Mutational analysis of a nanobody against an Aeromonas phage tail terminator protein

The target is a protein of the phage tail terminator family from Aeromonas, and the sequence used may represent a single domain of it.

Target sequence: MLEAAIIKIIKTSLNIDAYLGMVPEKAKRPALAMLTLNTTCRGSIERTETQRRDVIITFKVHANSTMEAKQIQAKLTRLFGDNFFDQDGIDYRYEMITTVVGANDTFAGTDYTASVDVHFNITETPLQ

The binder is a nanobody (VHH) of 112 residues, numbered sequentially along the chain rather than by an antibody convention.

Starting design: EVQLVESGGGLVQAGGSLRLSCVASGINFSSVVMAWYRQPPGNERDWVATILDEWTTYADSVKGRFTVSRDNAKNTLYLQMNSLEPEDTATYYCWDLNRGIWGQGTLVTVSS

Structure prediction before any mutation:
Amino acid sequence: MLEAAIIKIIKTSLNIDAYLGMVPEKAKRPALAMLTLNTTCRGSIERTETQRRDVIITFKVHANSTMEAKQIQAKLTRLFGDNFFDQDGIDYRYEMITTVVGANDTFAGTDYTASVDVHFNITETPLQ
Amino acid sequence: EVQLVESGGGLVQAGGSLRLSCVASGINFSSVVMAWYRQPPGNERDWVATILDEWTTYADSVKGRFTVSRDNAKNTLYLQMNSLEPEDTATYYCWDLNRGIWGQGTLVTVSS
């Protein structure tokens, strides 16, 4: 699963847990919420030796302070800014070309939320 | 061809120090996420430390005792290990996270 490979990259690189959709209330901070905004498939699903996908994922930073949130945002931008990853998942090898396409800050009351939008150009090859 | 070669392992007394090296070829070290893992005898590989640019992060079990660093001119990753304990006995592996490539490992044995 593509998202599991991305969660592992983040955990290994930054020692931060990432969660699909939203960070659970009881989860240790800092943590990331991953929201898939857009997916475009290229090639035939039915034929499936290799598939190409374009995926945009927003990473929302949930941190213990504004400074920590900005530091994590900067680390995510460096990690995924013009980078390449070749990862084995359970059923697929994922070759990823990554580009940061947006980074935003949001304040709601006293809450600071930082985010990074990443474009993943994915080649999926079945492991077998 | 990308290759990672670890060195610097050996036998050391508890409380001692070692520095491990990992020499990389075929990659641009300055744009790569590099990590150290270790595999204690009869156990799975455990994450130890990661470096990206100037940013480092460590497993709780080694924080304050181990320091990861790199020399981009030599394409070399280092792990300085201080205050070693018998629980640190393991084969230590260099990991290129970007390419999913492991080195061959270097054995560290810490005796009582």

The site on the target comprises a helical stretch bearing I9, T12, S13 and L14, the loop residue N15, a second helical stretch bearing A74, K75, R78 and L79, and the strand residues N83 to Q87 and R93. In the starting design, the binder's CDR2 lies mainly against the second helix, CDR3 reaches the first helix and the strand, and V33 of CDR1 rests on target S13. All structures and changes in binding described here come from computation, not from experiment. Each trial mutates the working design, meaning the best one obtained up to that point.

1. L97R, in CDR3, scores above the starting design. The leucine packs against target I9, T12 and F85 and hydrogen-bonds to Q87 through its backbone. Arginine gives up that packing and forms hydrogen bonds with T12, Q87 and the backbone of D86. Its long side chain and multiple donors appear well suited to bridging the polar groups of helix and strand. Binder W95 also settles against T12, while binder T50 loses its contacts there. L97R enters the working design.

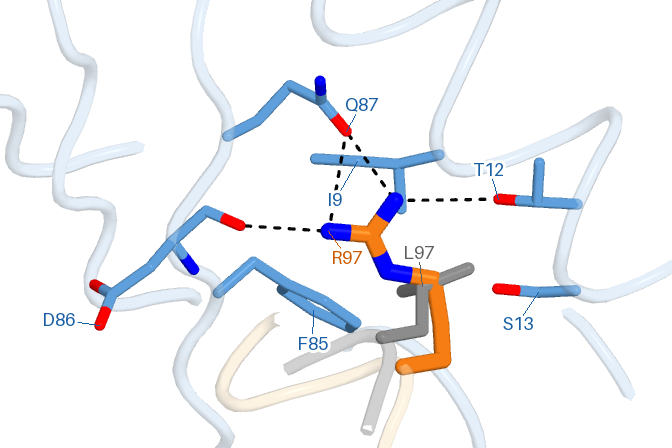
L97R beside target T12, F85, D86 and Q87, with the old side chain in gray, the new one in orange and target residues in blue. Only one of the repeated predictions is pictured each time, with dashes for its possible hydrogen bonds; some don't hold up in repeat predictions, and the text doesn't count them.

2. With V32A/R97S, the modelled interaction gets weaker. In CDR1, V32 lies against target R78 and N83, whereas alanine makes no lasting contact. Serine at 97 hydrogen-bonds to target S13 and retains a backbone bond to Q87, but lacks the arginine's links to T12 and D86. Binder N98 and R99 also stop packing on target F84. Either truncation could be responsible, and neither is kept.

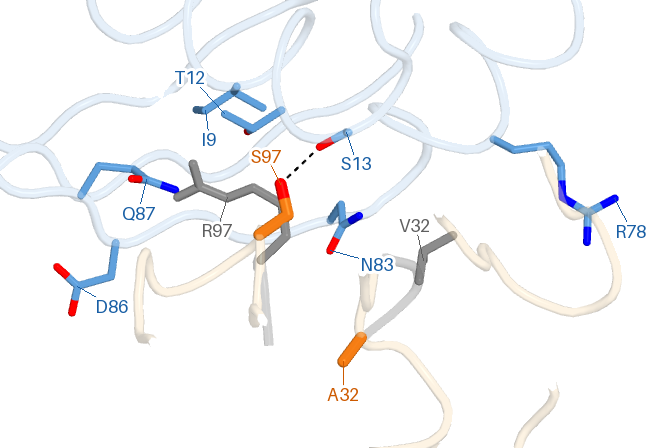
V32A/R97S with target T12, S13, R78, N83, D86 and Q87.

3. R97F is computed to be strongly unfavorable. The variant cannot be placed reliably on the target, so its contacts are unknown. A phenyl ring has no donors with which to replace the arginine's hydrogen bonds to target T12, D86 and Q87, which is a plausible cause. R97 stays.

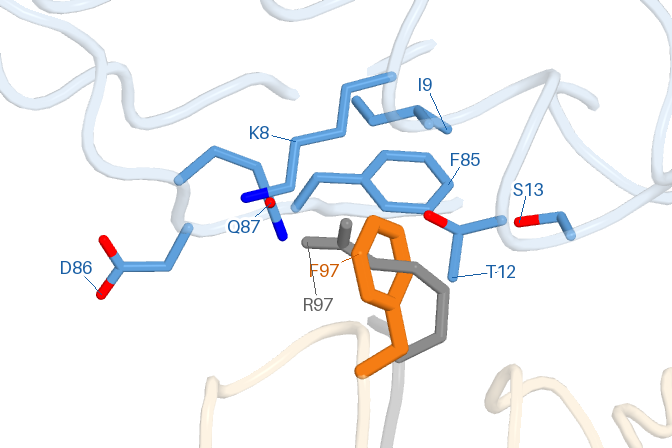
R97F near target I9, T12, F85, D86 and Q87.

4. W55D, in CDR2, leaves predicted affinity essentially unchanged. The tryptophan lies across target A74, K75 and R78, while the aspartate forms a salt bridge with R78. This basic patch seems to accept either a ring against its aliphatic stems or a carboxylate at a charged tip, with one roughly compensating for the other. The working design retains W55.

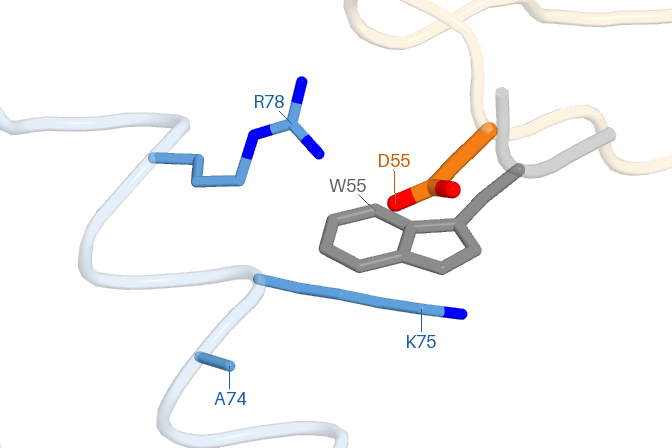
W55D alongside target A74, K75 and R78.

5. L52I, also in CDR2, scores far below the working design. Leucine here contacts target K75, and isoleucine contacts R78 and L79 instead. Elsewhere, binder V33 leaves target S13, W95 leaves T12, and R97 loses its bond to the D86 backbone, while binder W47 and T50 gain contacts with T12. Since the two isomers have the same volume, shape is the likely problem: branching next to the backbone may change how the nanobody sits. The mutation is discarded.

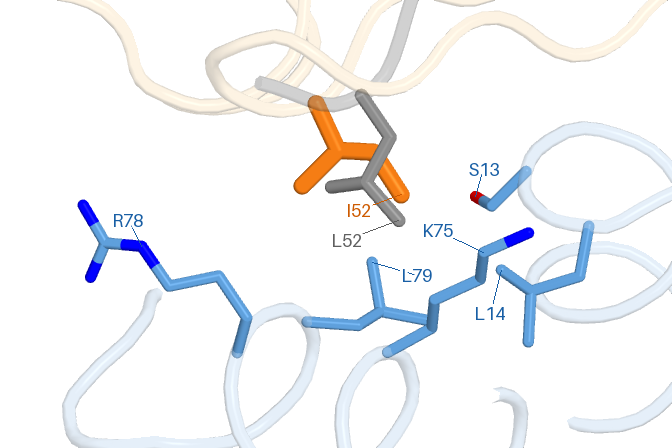
L52I among target L14, K75, R78 and L79.

6. For V33S, in CDR1, predicted affinity is much lower. Valine packs on target S13, but the smaller, polar serine has no persistent partner. Binder W47 and T50 again engage target T12 as W95 leaves it, and R97 loses its bonds to D86 and Q87. The valine may therefore act as a spacer that positions CDR3, and it is retained.

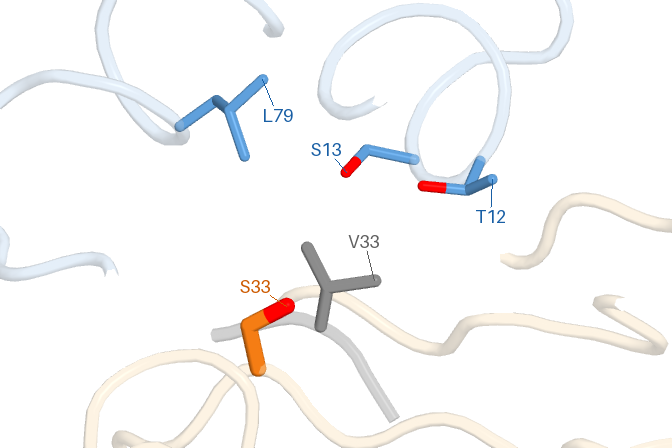
V33S facing target T12, S13 and L79.

7. The modelled interaction gets stronger with F29I, in CDR1. Neither side chain makes sustained contact with the target. Binder L52 gains packing on target R78 and binder V32 loses it, but this exchange does not clearly explain the gain. An indirect effect on the conformation of CDR1 is possible. The working design now carries F29I/L97R.

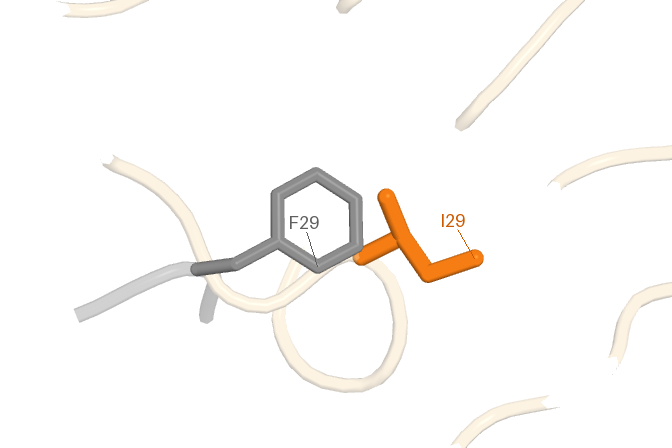
F29I, with the old binder superposed on the new pose and no target residue near enough to be drawn.

8. S30D, at the next position in CDR1, is computed to be neutral. Both serine and aspartate only graze target R78. An acid near an arginine might be expected to help, but no salt bridge forms, and proximity alone seems insufficient. The aspartate is not adopted.

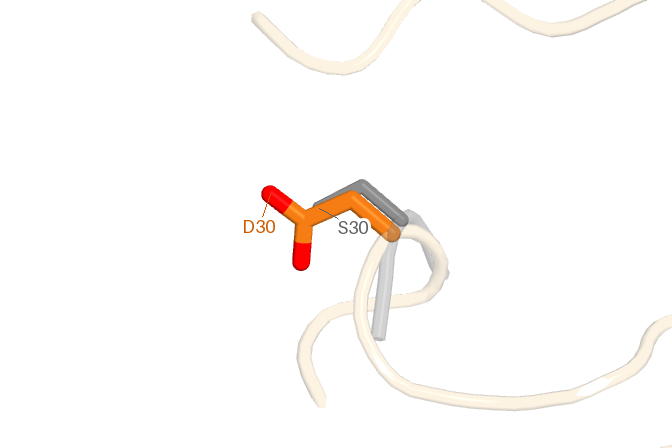
S30D, with no target residue close enough to be shown.

9. S30T scores about level with the working design. Threonine lacks even the serine's marginal contact with target R78, although the backbone of binder S31 now hydrogen-bonds to R78 and binder V32 packs on target F84. These adjustments bring no net benefit, which suggests that position 30 is peripheral. S30 remains.

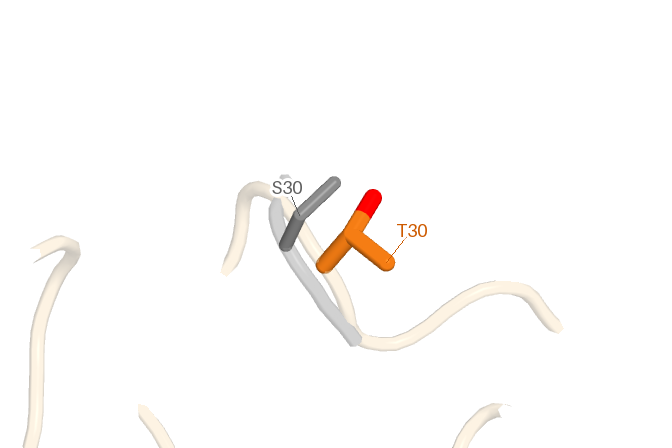
S30T, drawn without target residues because none lies close enough.

10. R97I makes the modelled interaction much weaker. Isoleucine packs on target T12 and S13 and keeps a backbone bond to Q87, but cannot reproduce the arginine's hydrogen bonds to T12 and D86. The rest of CDR3 also loosens, with W95 leaving target T12 and both N98 and R99 leaving F84. Nonpolar packing at 97 appears to be a poor substitute for the polar bridge, and arginine is kept.

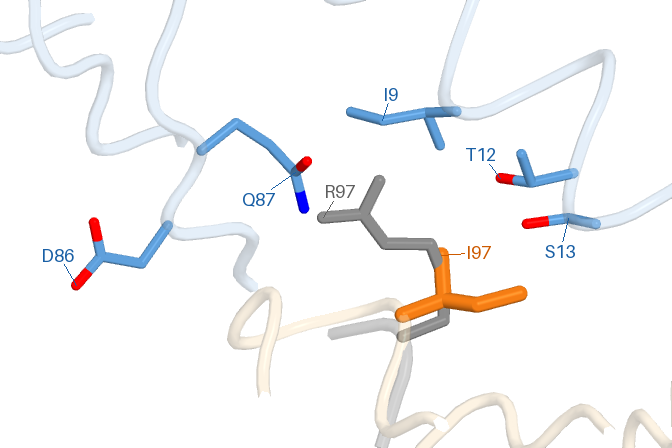
R97I with target I9, T12, S13, D86 and Q87.

11. The pair D53N/R97K is computed to be highly unfavorable. No dependable model of the complex emerges. In the working design, D53 of CDR2 forms a salt bridge with target R78, which neutral asparagine cannot do. Lysine preserves the charge at 97 but lacks the broad guanidinium group that links target T12, D86 and Q87. Both changes look conservative, yet each removes useful chemistry, and their effects cannot be separated. Neither is carried forward.

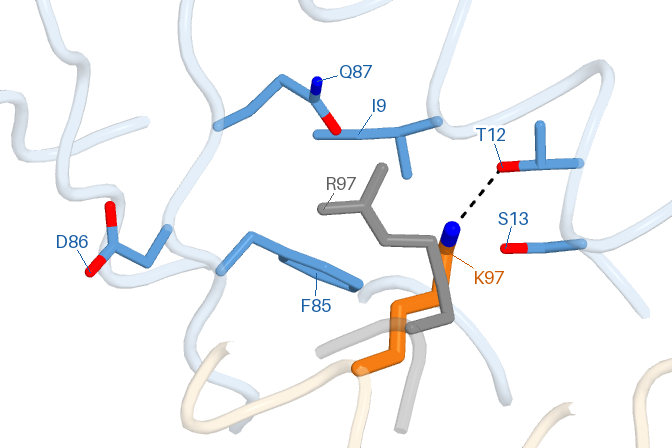
The R97K mutation of the pair, near target T12, F85, D86 and Q87.

12. Predicted affinity is far lower for L52N/D53E. L52 packs on target R78 and L79, and D53 pairs with R78, but neither replacement holds on to the target. The nanobody shifts, binder E54 takes over the salt bridge to R78, and binder V33 and W95 come away from target S13 and T12, respectively. A salt bridge to R78 is thus apparently not enough by itself. The cause could be the polar residue at 52, the longer acid at 53, or both, and the pair is rejected.

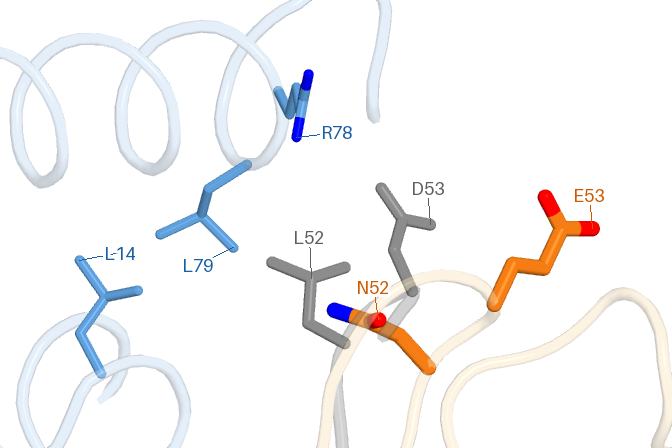
L52N/D53E beside target L14, R78 and L79.

13. With S31F, in CDR1, the modelled interaction is about as strong as before. Serine lies at the fringe of target R78 and N83. Phenylalanine hydrogen-bonds to R78 through its backbone, an interaction that needs no aromatic ring. The added bulk seems to be tolerated without finding a surface to pack on, and the working design is unchanged.

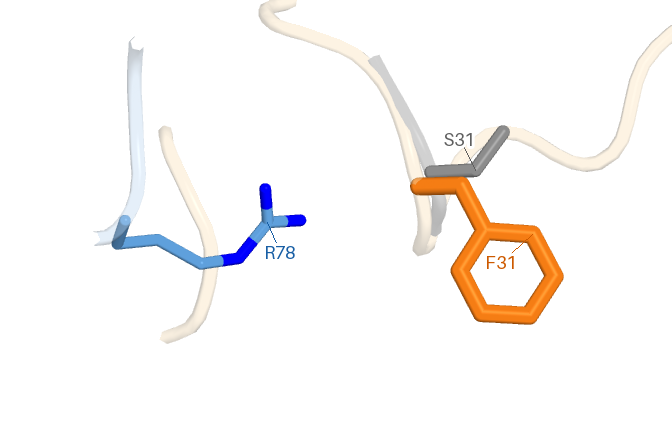
S31F next to target R78.

14. V33T scores below the working design. Threonine has nearly the shape of valine and still packs on target S13, so the contacts do not account for the loss. Replacing a methyl with a hydroxyl may incur a desolvation cost that no new hydrogen bond repays. Valine is kept.

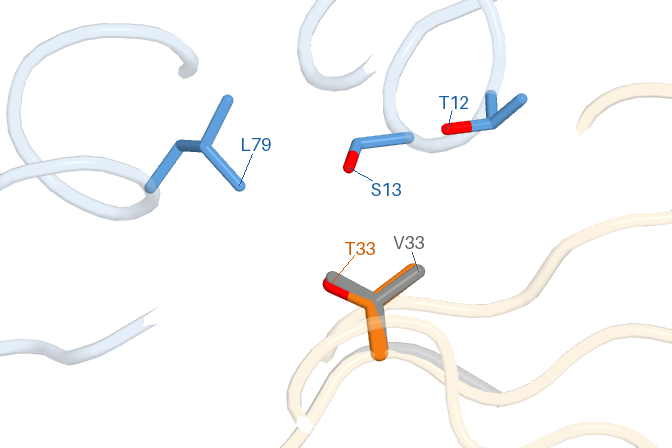
V33T opposite target T12, S13 and L79.

15. The modelled interaction becomes much weaker with L52E/W55E. The complex is too uncertain for new contacts to be assigned. The mutations remove the nonpolar side chains that cover target K75, R78 and L79, and place further acids around binder D53 and E54. Because aspartate is tolerated at 55, a charge at 52 beside L79 is the more likely culprit, although this trial does not isolate it. Both mutations are dropped.

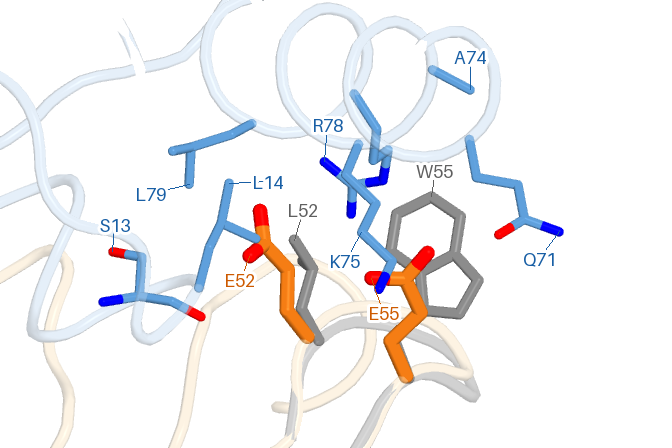
L52E/W55E, superposed on the earlier design's pose, with target A74, K75, R78 and L79.

16. For V33I, predicted affinity is markedly lower. The longer side chain contacts target F85 in place of S13. Binder N98 loses its own packing on F85, and W95 and the R97 hydrogen bond both come away from target T12, which binder W47 and T50 engage instead. Together with the serine and threonine results, this suggests a space that needs a nonpolar residue of just valine's size. V33 stays.

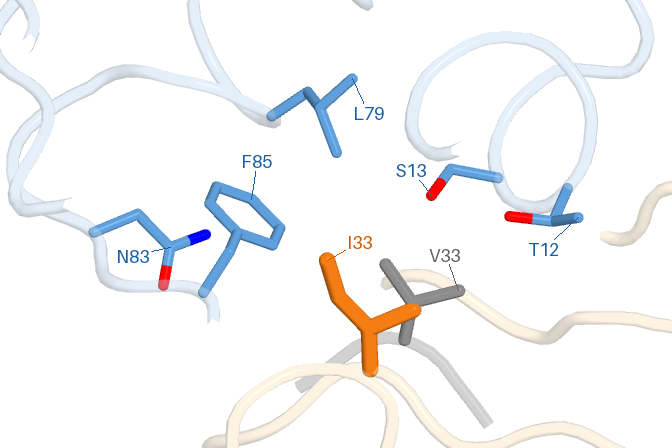
V33I among target T12, S13, L79, N83 and F85.

17. R97N scores well below the working design. Asparagine hydrogen-bonds to target T12 and S13 and keeps the backbone bond to Q87, but does not reach D86. Binder W95 and R99 lose their packing on target T12 and F84, respectively. Hydrogen bonding to the helix is apparently insufficient without the arginine's length or charge, and the mutation is not retained.

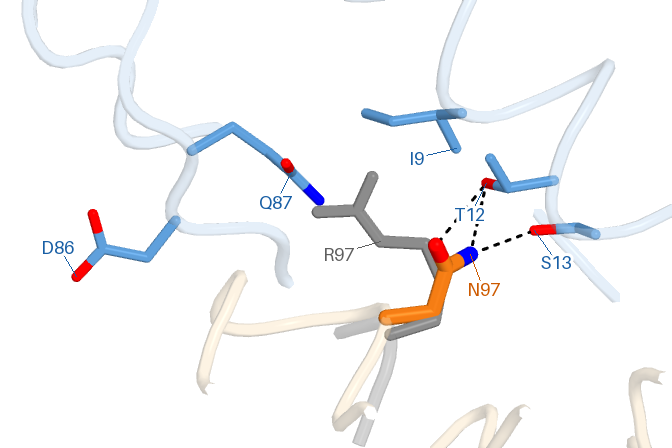
R97N near target T12, S13, D86 and Q87.

18. S31N/L52F is computed to be favorable. Asparagine at 31 only brushes target N83, whereas serine brushes both R78 and N83. Phenylalanine at 52 packs on target R78 and L79, as leucine does, and binder V32 gains packing on target F84. The ring may cover the arginine stem and L79 more fully while avoiding isoleucine's branch next to the backbone. However, neither mutation is tested alone, so the gain belongs to the pair. Both join the working design.

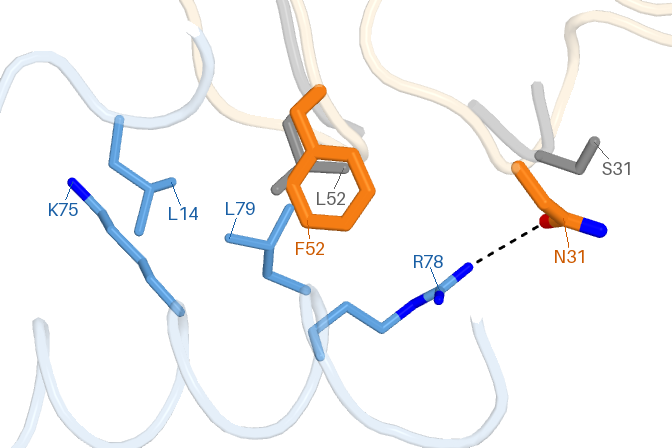
S31N/L52F with target L14, K75, R78 and L79.

19. T57I, in CDR2, produces no appreciable change in predicted affinity. Threonine makes only glancing contact with target L14 and N15, while isoleucine packs against both. The extra contact may be too close to the edge of the interface to contribute much. T57 is retained.

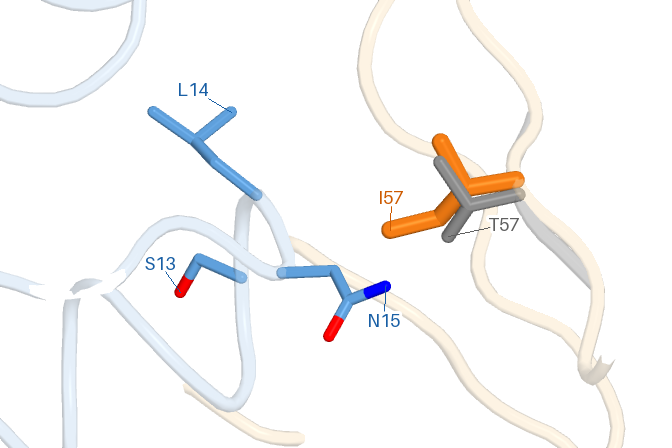
T57I beside target S13, L14 and N15.

The best design overall is that of trial 18, which carries F29I/S31N/L52F/L97R. It scores far above the starting design, and its interface is predicted with confidence.

Final design: EVQLVESGGGLVQAGGSLRLSCVASGINISNVVMAWYRQPPGNERDWVATIFDEWTTYADSVKGRFTVSRDNAKNTLYLQMNSLEPEDTATYYCWDRNRGIWGQGTLVTVSS

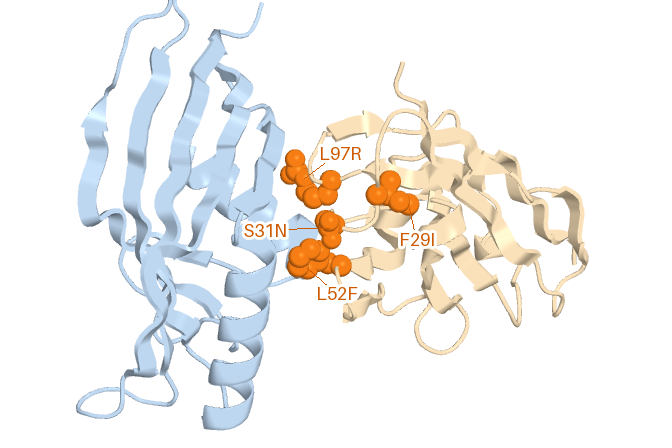
The final complex, with the target in pale blue, the binder in pale orange and the side chains that differ from the start as orange spheres.

The predictions favor a binder that links the target's first helix to its strand while covering R78 and L79 on the second helix. Arginine is the preferred residue at binder position 97, where it hydrogen-bonds to target T12, D86 and Q87. The nonpolar and short polar alternatives tried there all fare worse. Around it, the models place binder W95 on target T12, N98 along N83 to D86, V32 and R99 on F84, and framework W47 on N15, although these contacts are not tested individually.

At position 33, the predictions favor valine against target S13, with smaller, larger and more polar replacements all disfavored. Position 52 is best served by leucine or by phenylalanine, the latter assessed only alongside N31, and D53 is worth keeping for its salt bridge to target R78. Isoleucine is preferred to phenylalanine at 29, despite making no steady contact. Positions 30, 31, 55 and 57 are more permissive, and added contacts there do not by themselves raise predicted affinity. The changes to avoid are isoleucine at 52, combinations that make 52 polar or alter D53, and any that pull CDR3 away from target T12 and the F84 to Q87 strand.